The target was a DUF4259 domain-containing protein from Streptosporangiales.

Target sequence: MTRTQVDGRSVMGTWGPGPFQSDYAADFVDEVDAASLEAQVELVSSTLHEMARSTGRIPDGAEGVAAAALVAGQCPGGESYATDEGAPKRPLPSFPTELRAVAAAAMTRALDRDSGMGDGWVEAGEAAAWRAEVERIRTLLLQADGAKPHR

Starting nanobody, numbered sequentially along the chain: EVQLLESGGGEVQPGGSLRLSCAASGFAVEDAWMSWYRQAPGKQREWVSTIFEDGLTVYAESVKGRFTISRDNAKNTLYLQMSSLRAEDTAVYYCAKGERSRIRWRIKVILYWGQGTLVTVKP

Co-folded model of the target and the binder:
């Protein structure tokens, strides 16, 4: 992401640090909108699980941050993620509350140095904004339900 | 090809227990995330529980503490242990195999379904 990529001018498909501000995130949201009700839960949960258990570089990182934002959108303080520009246009099912801990773990992975997700930013201010957004999402998830062990 | 066959449904008193089984073929159950769904008469099918490849389990709030998802890899079988059953648990229960893939930078999920097994909790 570069500082000169404002609005729809990003040639690399990223136009901001928010969870829905990239082509990969937008395509993920489109897939959520197109999915059957059953598949919406599975798509979001499997994306977050894959990210949370990953090591090294995260191949589905933008999709994972978008998925975490959707879960956070059902948590107190995160309601704007449900209505943000770029959020899904269809109503979402209530996600299982256990998914909050999985999503928080995925955000911890995104913040890890070895994830590669922080490395593409040209401007230090945009990198910091992205990091703050991910940390905000993680905080909302942890505050809403507290992390529960997954089995 | 992928096949899932549920069994173990039946009638039970409130507060009772049942164990559902889902015999899988065409894949190893530990190589996919596996889920249970249920559909009560006149209602949409709803997600109940998932077990992921690494053994992590998640549950719908309505069944948490009462239902346990598990698998037996040697028998290639998924289970749902149901206890403290209530009238609202009456439904056809479905086993599902999840498949996630990236096709041209899009992530897609495909669900493979069993035929279902009926659970009736007497009023």
């Amino acid at each position: 992401m570069t500082r000169t990529q404002v609005d729809g001018r990003s040639v690399m498909g990223t136009w901001g640090p928010g969870p829905f501000q990239s082509d990969y995130a937008a395509d993920f949201v489109d897939e959520v909108d197109a999915a059957s009700l059953e598949a919406q839960v599975e798509l979001v949960s499997s994306t977050l699980h894959e990210m949370a258990r990953s090591t090294g570089r995260i191949p589905d990182g933008a999709e994972g941050v978008a998925a975490a934002a959707l879960v956070a959108g059902q948590c107190p303080g995160g309601e704007s993620y449900a209505t943000d520009e770029g959020a899904p246009k269809r109503p979402l099912p209530s996600f299982p509350t256990e998914l909050r801990a999985v999503a928080a773990a995925a955000m911890t992975r995104a913040l890890d140095r070895d994830s590669g997700m922080g490395d593409g930013w040209v401007e230090a201010g945009e990198a910091a904004a992205w990091r703050a957004e991910v940390e905000r999402i993680r905080t909302l998830l942890l505050q809403a339900d507290g992390a529960k062990p997954h089995r | 090809e992928v096949q899932l066959l549920e069994s173990g449904g039946g009638e039970v008193q409130p507060g009772g227990s049942l164990r559902l089984s889902c015999a899988a073929s065409g894949f190893a159950v530990e190589d996919a995330w596996m889920s249970w769904y249920r559909q009560a008469p006149g209602k949409q099918r709803e997600w109940v529980s998932t077990i992921f490849e690494d053994g992590l389990t998640v549950y719908a709030e309505s069944v948490k503490g009462r239902f346990t998802i598990s698998r037996d890899n040697a028998k290639n079988t998924l289970y749902l242990q149901m206890s403290s059953l209530r009238a609202e648990d009456t439904a056809v229960y479905y086993c599902a195999k999840g498949e996630r893939s990236r096709i041209r930078w899009r992530i897609k999920v495909i669900l493979y379904w069993g035929q279902g097994t009926l659970v009736t909790v007497k009023p």

All binding outcomes here were calculated from predicted structures, and nothing was measured.

The first design swapped R to Y at position 106, in CDR3, where the arginine rested against target D27. It was a poorer predicted binder than the starting sequence. The variant could not be placed reliably on the target, but a positive side chain probably suited this acidic surface better than an aromatic ring.

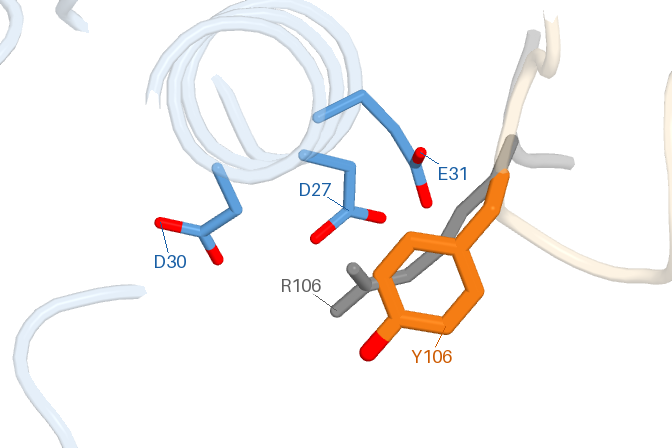
R to Y at position 106 near target D27, D30 and E31, with the old side chain gray, the new one orange and target residues blue. Only one of the repeated predictions is pictured each time, with dashes for its possible hydrogen bonds; a bond that most other predictions lack is treated as absent in the text.

In CDR2, D to N at position 54 altered a residue that hydrogen-bonded to target H49. The swap was predicted to impair binding. Its contacts were uncertain, but since asparagine can also form hydrogen bonds, the negative charge may have mattered.

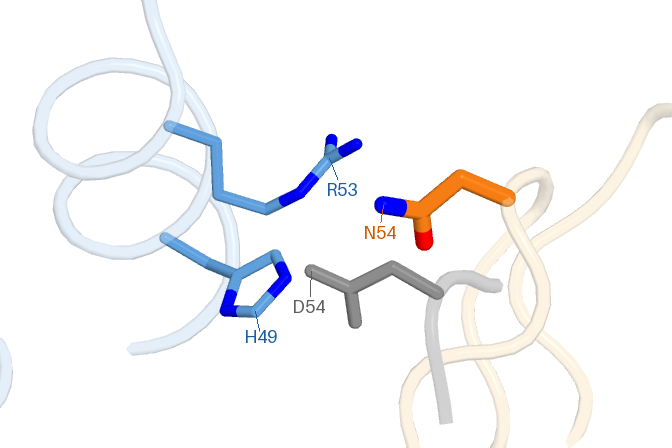
D to N at position 54, beside target H49 and R53.

The swap of L to F at position 111 enlarged a CDR3 side chain lying against target E38 and E42. The calculation strongly disfavored it and gave no dependable binding geometry. The rigid ring may have been too bulky to fit against this helix.

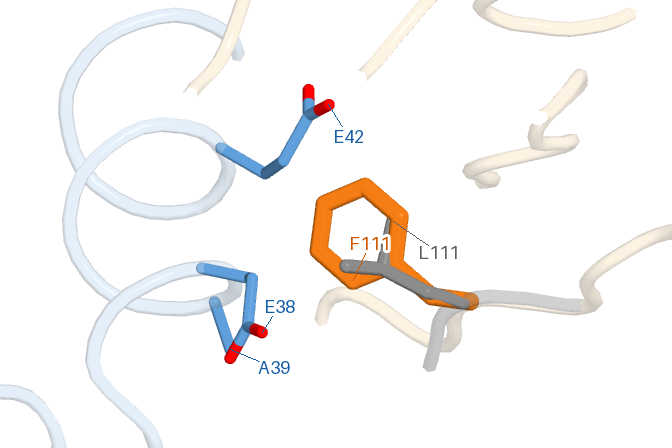
L to F at position 111, overlaid on the parent pose with target E38, A39 and E42.

Binder R100, in CDR3, touched target S46 and E50, hydrogen-bonded to T47 and formed a salt bridge with D60. With R to S at position 100, the design scored far below the parent sequence. No reliable complex emerged, and serine presumably lacked the reach and charge to span the target's helix and loop.

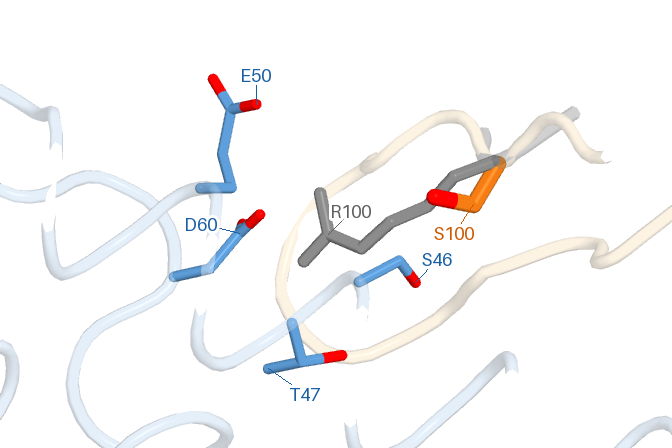
R to S at position 100, overlaid on the parent pose with target S46, T47, E50 and D60.

R to N at position 100 replaced the same network of contacts with a neutral amide side chain. This was predicted to be strongly deleterious. The placement was again uncertain, and polarity alone appeared to be no substitute for arginine.

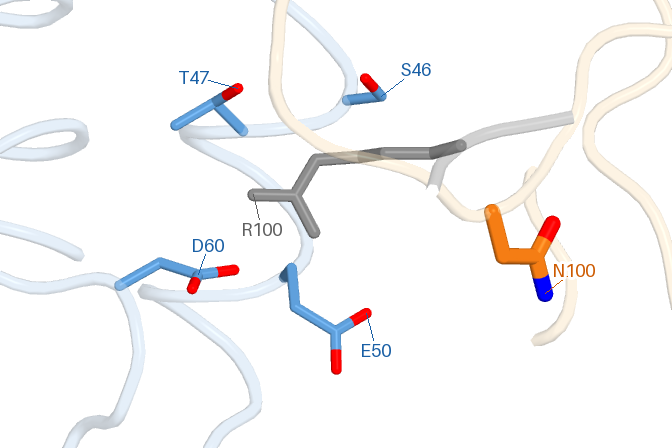
R to N at position 100, superimposed on the parent pose near target S46, T47, E50 and D60.

G to W at position 55 changed a CDR2 residue with no consistent target contact. The design was a much poorer predicted binder, with no well-defined pose. Lost contacts did not explain this, although the loop may have needed glycine's flexibility or lacked room for an indole.

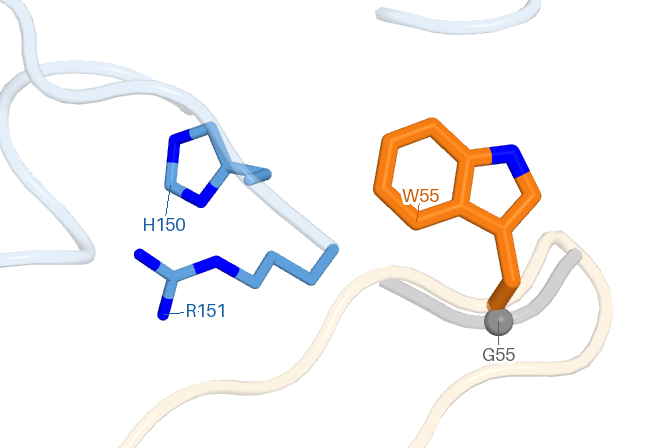
G to W at position 55, overlaid on the parent pose with target H150 and R151.

F to Y at position 52 added a hydroxyl to a CDR2 ring that lay against target S45 and H49. The swap was predicted to improve binding and entered the parent sequence. Y52 stayed against H49, while binder W33, K108 and L111 gained packing with target E42, E31 and A39, respectively. Binder W47 lost contact with target V41, and binder K64 lost its hydrogen bond to target T97. Tyrosine may have suited this polar helix face while preserving the aromatic contact.

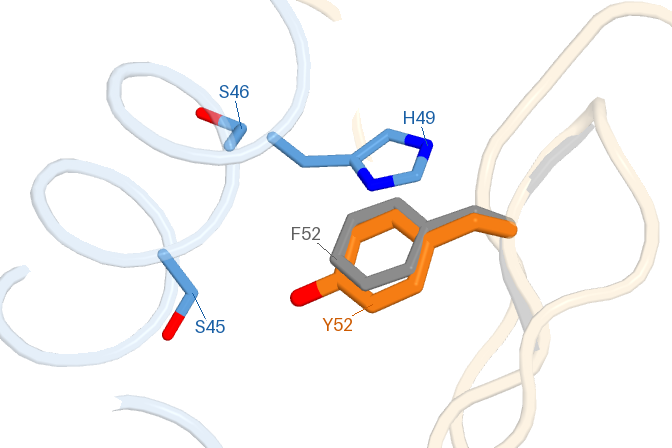
F to Y at position 52, beside target S45, S46 and H49.

Y to D at position 52 then exchanged the ring touching target H49 for a short carboxylate. This design scored far below the new parent sequence. It could not be positioned confidently, but the three residues compared here suggested a need for an aromatic ring.

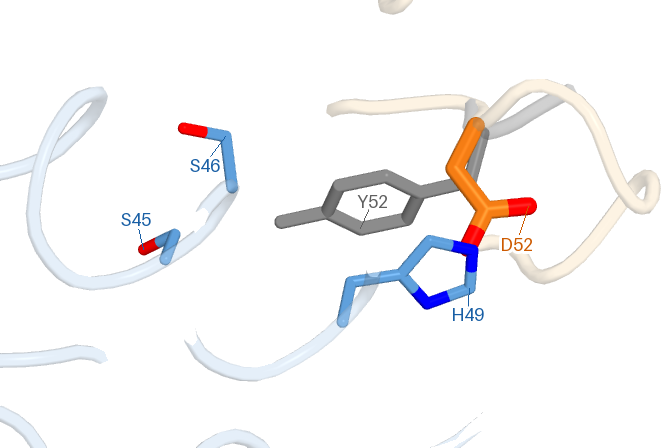
Y to D at position 52, overlaid on the parent pose with target S45, S46 and H49.

R to N at position 100 was repeated in the Y52 background, where the arginine hydrogen-bonded to target S46 and T47 and paired with E50. It was predicted to impair binding severely and yielded no trustworthy geometry. A long, positive side chain seemed important whichever acidic partner it engaged.

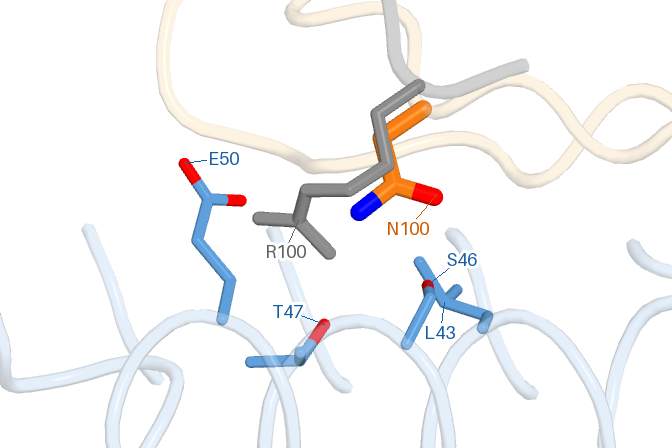
R to N at position 100, superimposed on the parent pose near target L43, S46, T47 and E50.

The next design combined S to A at position 35, in CDR1, with D to Y at position 54. The serine had hydrogen-bonded to target E42, whereas the aspartate only grazed target R53. The pair was strongly disfavored by the calculation, and its contacts were unresolved. The missing hydroxyl, the lost charge or the added bulk could each have contributed.

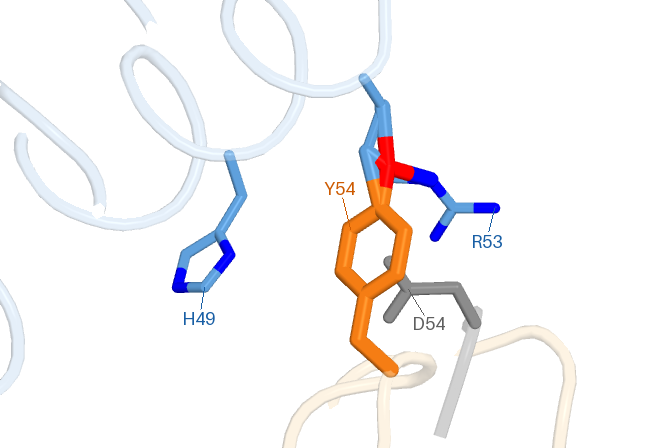
D to Y at position 54, beside target H49 and R53.

V to L at position 58 lengthened a CDR2 side chain that touched target E98. The result was a much better predicted binder and became the parent sequence. L58 reached target P96 as well as E98. Binder W47 gained packing with target V41 and E42, and binder T50 gained a hydrogen bond to E42. Binder L56 drew away from target H49, and R100 lost its hydrogen bond to target S46 and its salt bridge with target E50. Leucine probably filled the space at the start of the target helix more completely.

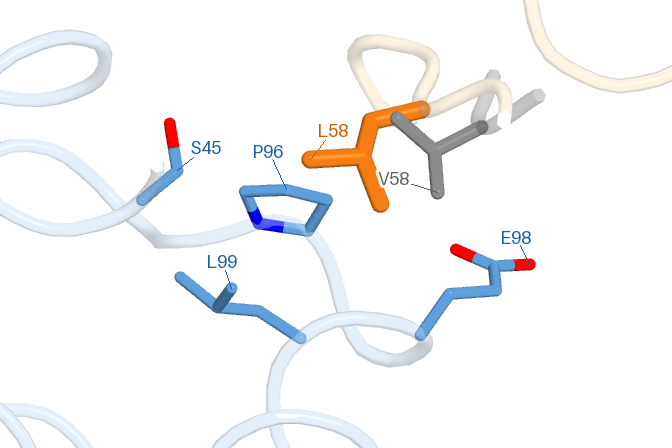
V to L at position 58, among target S45, P96, E98 and L99.

S to K at position 35 was paired with L to F at position 56. The serine had hydrogen-bonded to target E42, and the CDR2 leucine had made only glancing contact with target H49 and V102. The design scored far below the parent sequence. K35 formed a salt bridge with E42 and F56 lay against V102, but binder W33 and Y37 both lost their hydrogen bonds to E42. Lysine may have disrupted that network, although the two swaps were not separated.

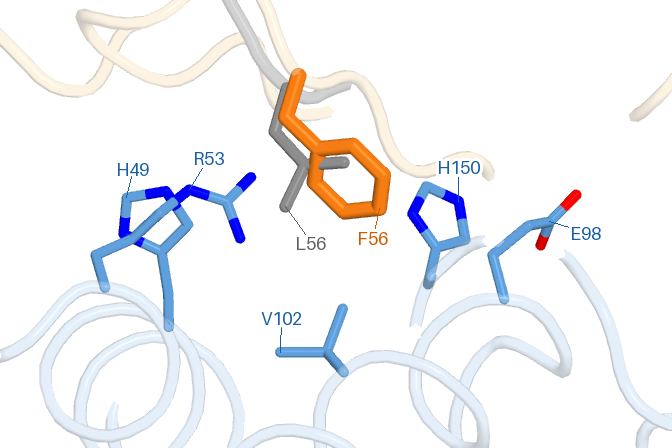
L to F at position 56, with target H49, R53, E98, V102 and H150.

Two CDR3 swaps followed together, S to V at position 101 and W to G at position 105. The serine had no persistent target contact, while the tryptophan touched target Y24 and D27 and hydrogen-bonded to the latter. The combination was predicted to be beneficial, and both swaps were carried forward. V101 made no steady contact either, and G105 merely brushed Y24. Elsewhere, binder L58 gained contact with target L99, and binder R106 with target E31. The local contacts did not explain the gain, which might have reflected a change in loop shape from either swap.

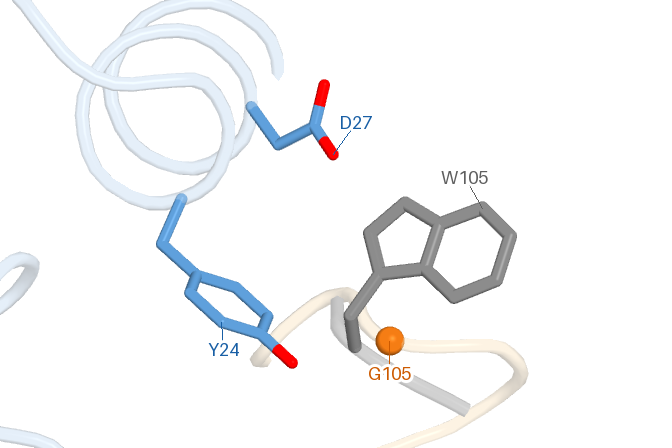
W to G at position 105, near target Y24 and D27.

S to H at position 35 placed an imidazole where serine hydrogen-bonded to target E42. The calculation disfavored it. H35 still hydrogen-bonded to E42, but binder W33 and Y37 no longer did, as in the design containing K35. New contacts from binder Q44 to target L37 and from binder E53 to target R53 evidently did not compensate. Larger residues here probably crowded the glutamate's other partners.

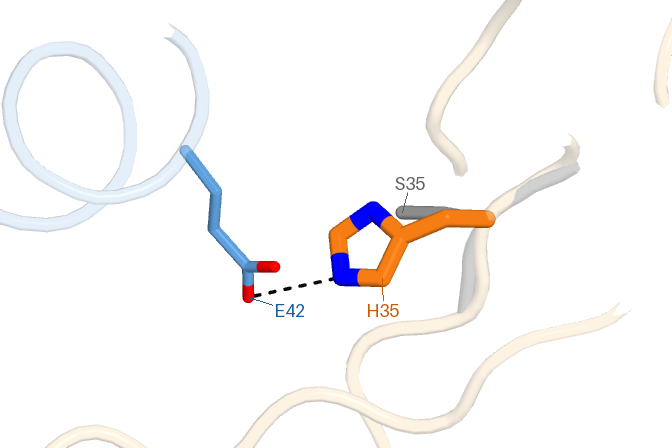
S to H at position 35, beside target E42.

R to Y at position 100 was combined with R to N at position 102. In the parent sequence, R100 contacted target S46 and T47, both arginines formed salt bridges with target D60, and R102 also paired with target E63. The design was a far poorer predicted binder and had no reliable pose. Removing two positive charges from this acidic patch was a plausible cause, though the share due to position 102 remained unknown.

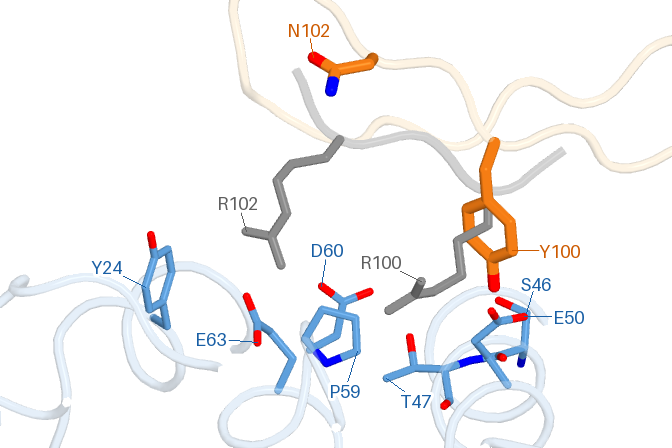
R to Y at position 100 and R to N at position 102, overlaid on the parent pose near target S46, T47, E50, D60 and E63.

I to T at position 107 introduced a hydroxyl at a CDR3 site lying against target D60 and E63. The swap was predicted to be about neutral and was not retained. T107 hydrogen-bonded to E63, and binder R100 shifted its salt bridge from target D60 to E50. The new polar contact may have roughly offset the lost packing.

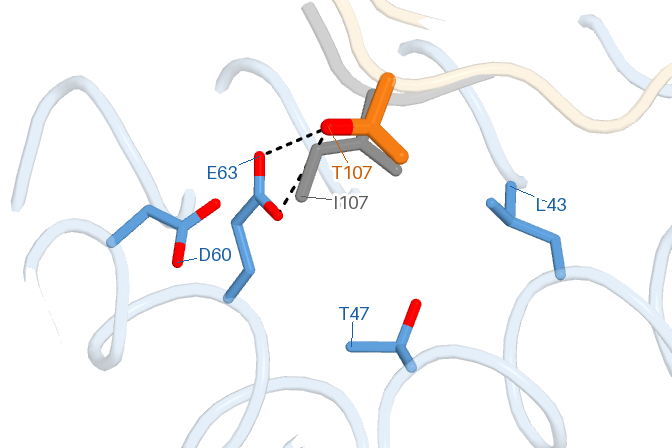
I to T at position 107, with target L43, T47, D60 and E63.

The best design overall carried Y52, L58, V101 and G105. It was a much better predicted binder than the starting nanobody, and its interface was modelled with confidence.

Final sequence: EVQLLESGGGEVQPGGSLRLSCAASGFAVEDAWMSWYRQAPGKQREWVSTIYEDGLTLYAESVKGRFTISRDNAKNTLYLQMSSLRAEDTAVYYCAKGERVRIRGRIKVILYWGQGTLVTVKP

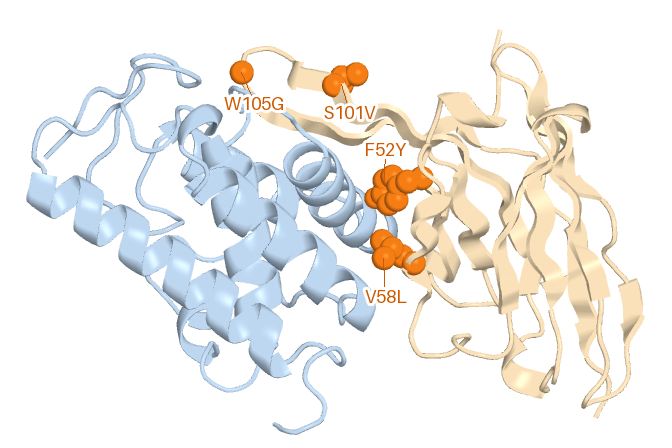
The final complex, with the target pale blue, the binder pale orange and side chains that differ from the start as orange spheres.

Overall, the predictions favored a binder that surrounded target E42 with hydrogen-bond donors, namely W33, S35, Y37 and T50, with position 35 kept small. In CDR2 they favored leucine at position 58, against target P96, E98 and L99, and tyrosine at position 52, which in the final model lay against target H49 and hydrogen-bonded to target S45 and S46. Aspartate was preferred at position 54, beside target H49 and R53. In CDR3, long positive side chains matched the acidic surface, with R100 and R102 facing the target's D60 and E63 patch, and R106 and K108 facing its D27, D30 and E31 patch. Position 107 tolerated threonine, and tryptophan was dispensable at position 105, at least alongside V101. The calculations argued against replacing R100 or R106, losing the ring at position 52, enlarging position 35, or placing bulky aromatics at positions 55 and 111.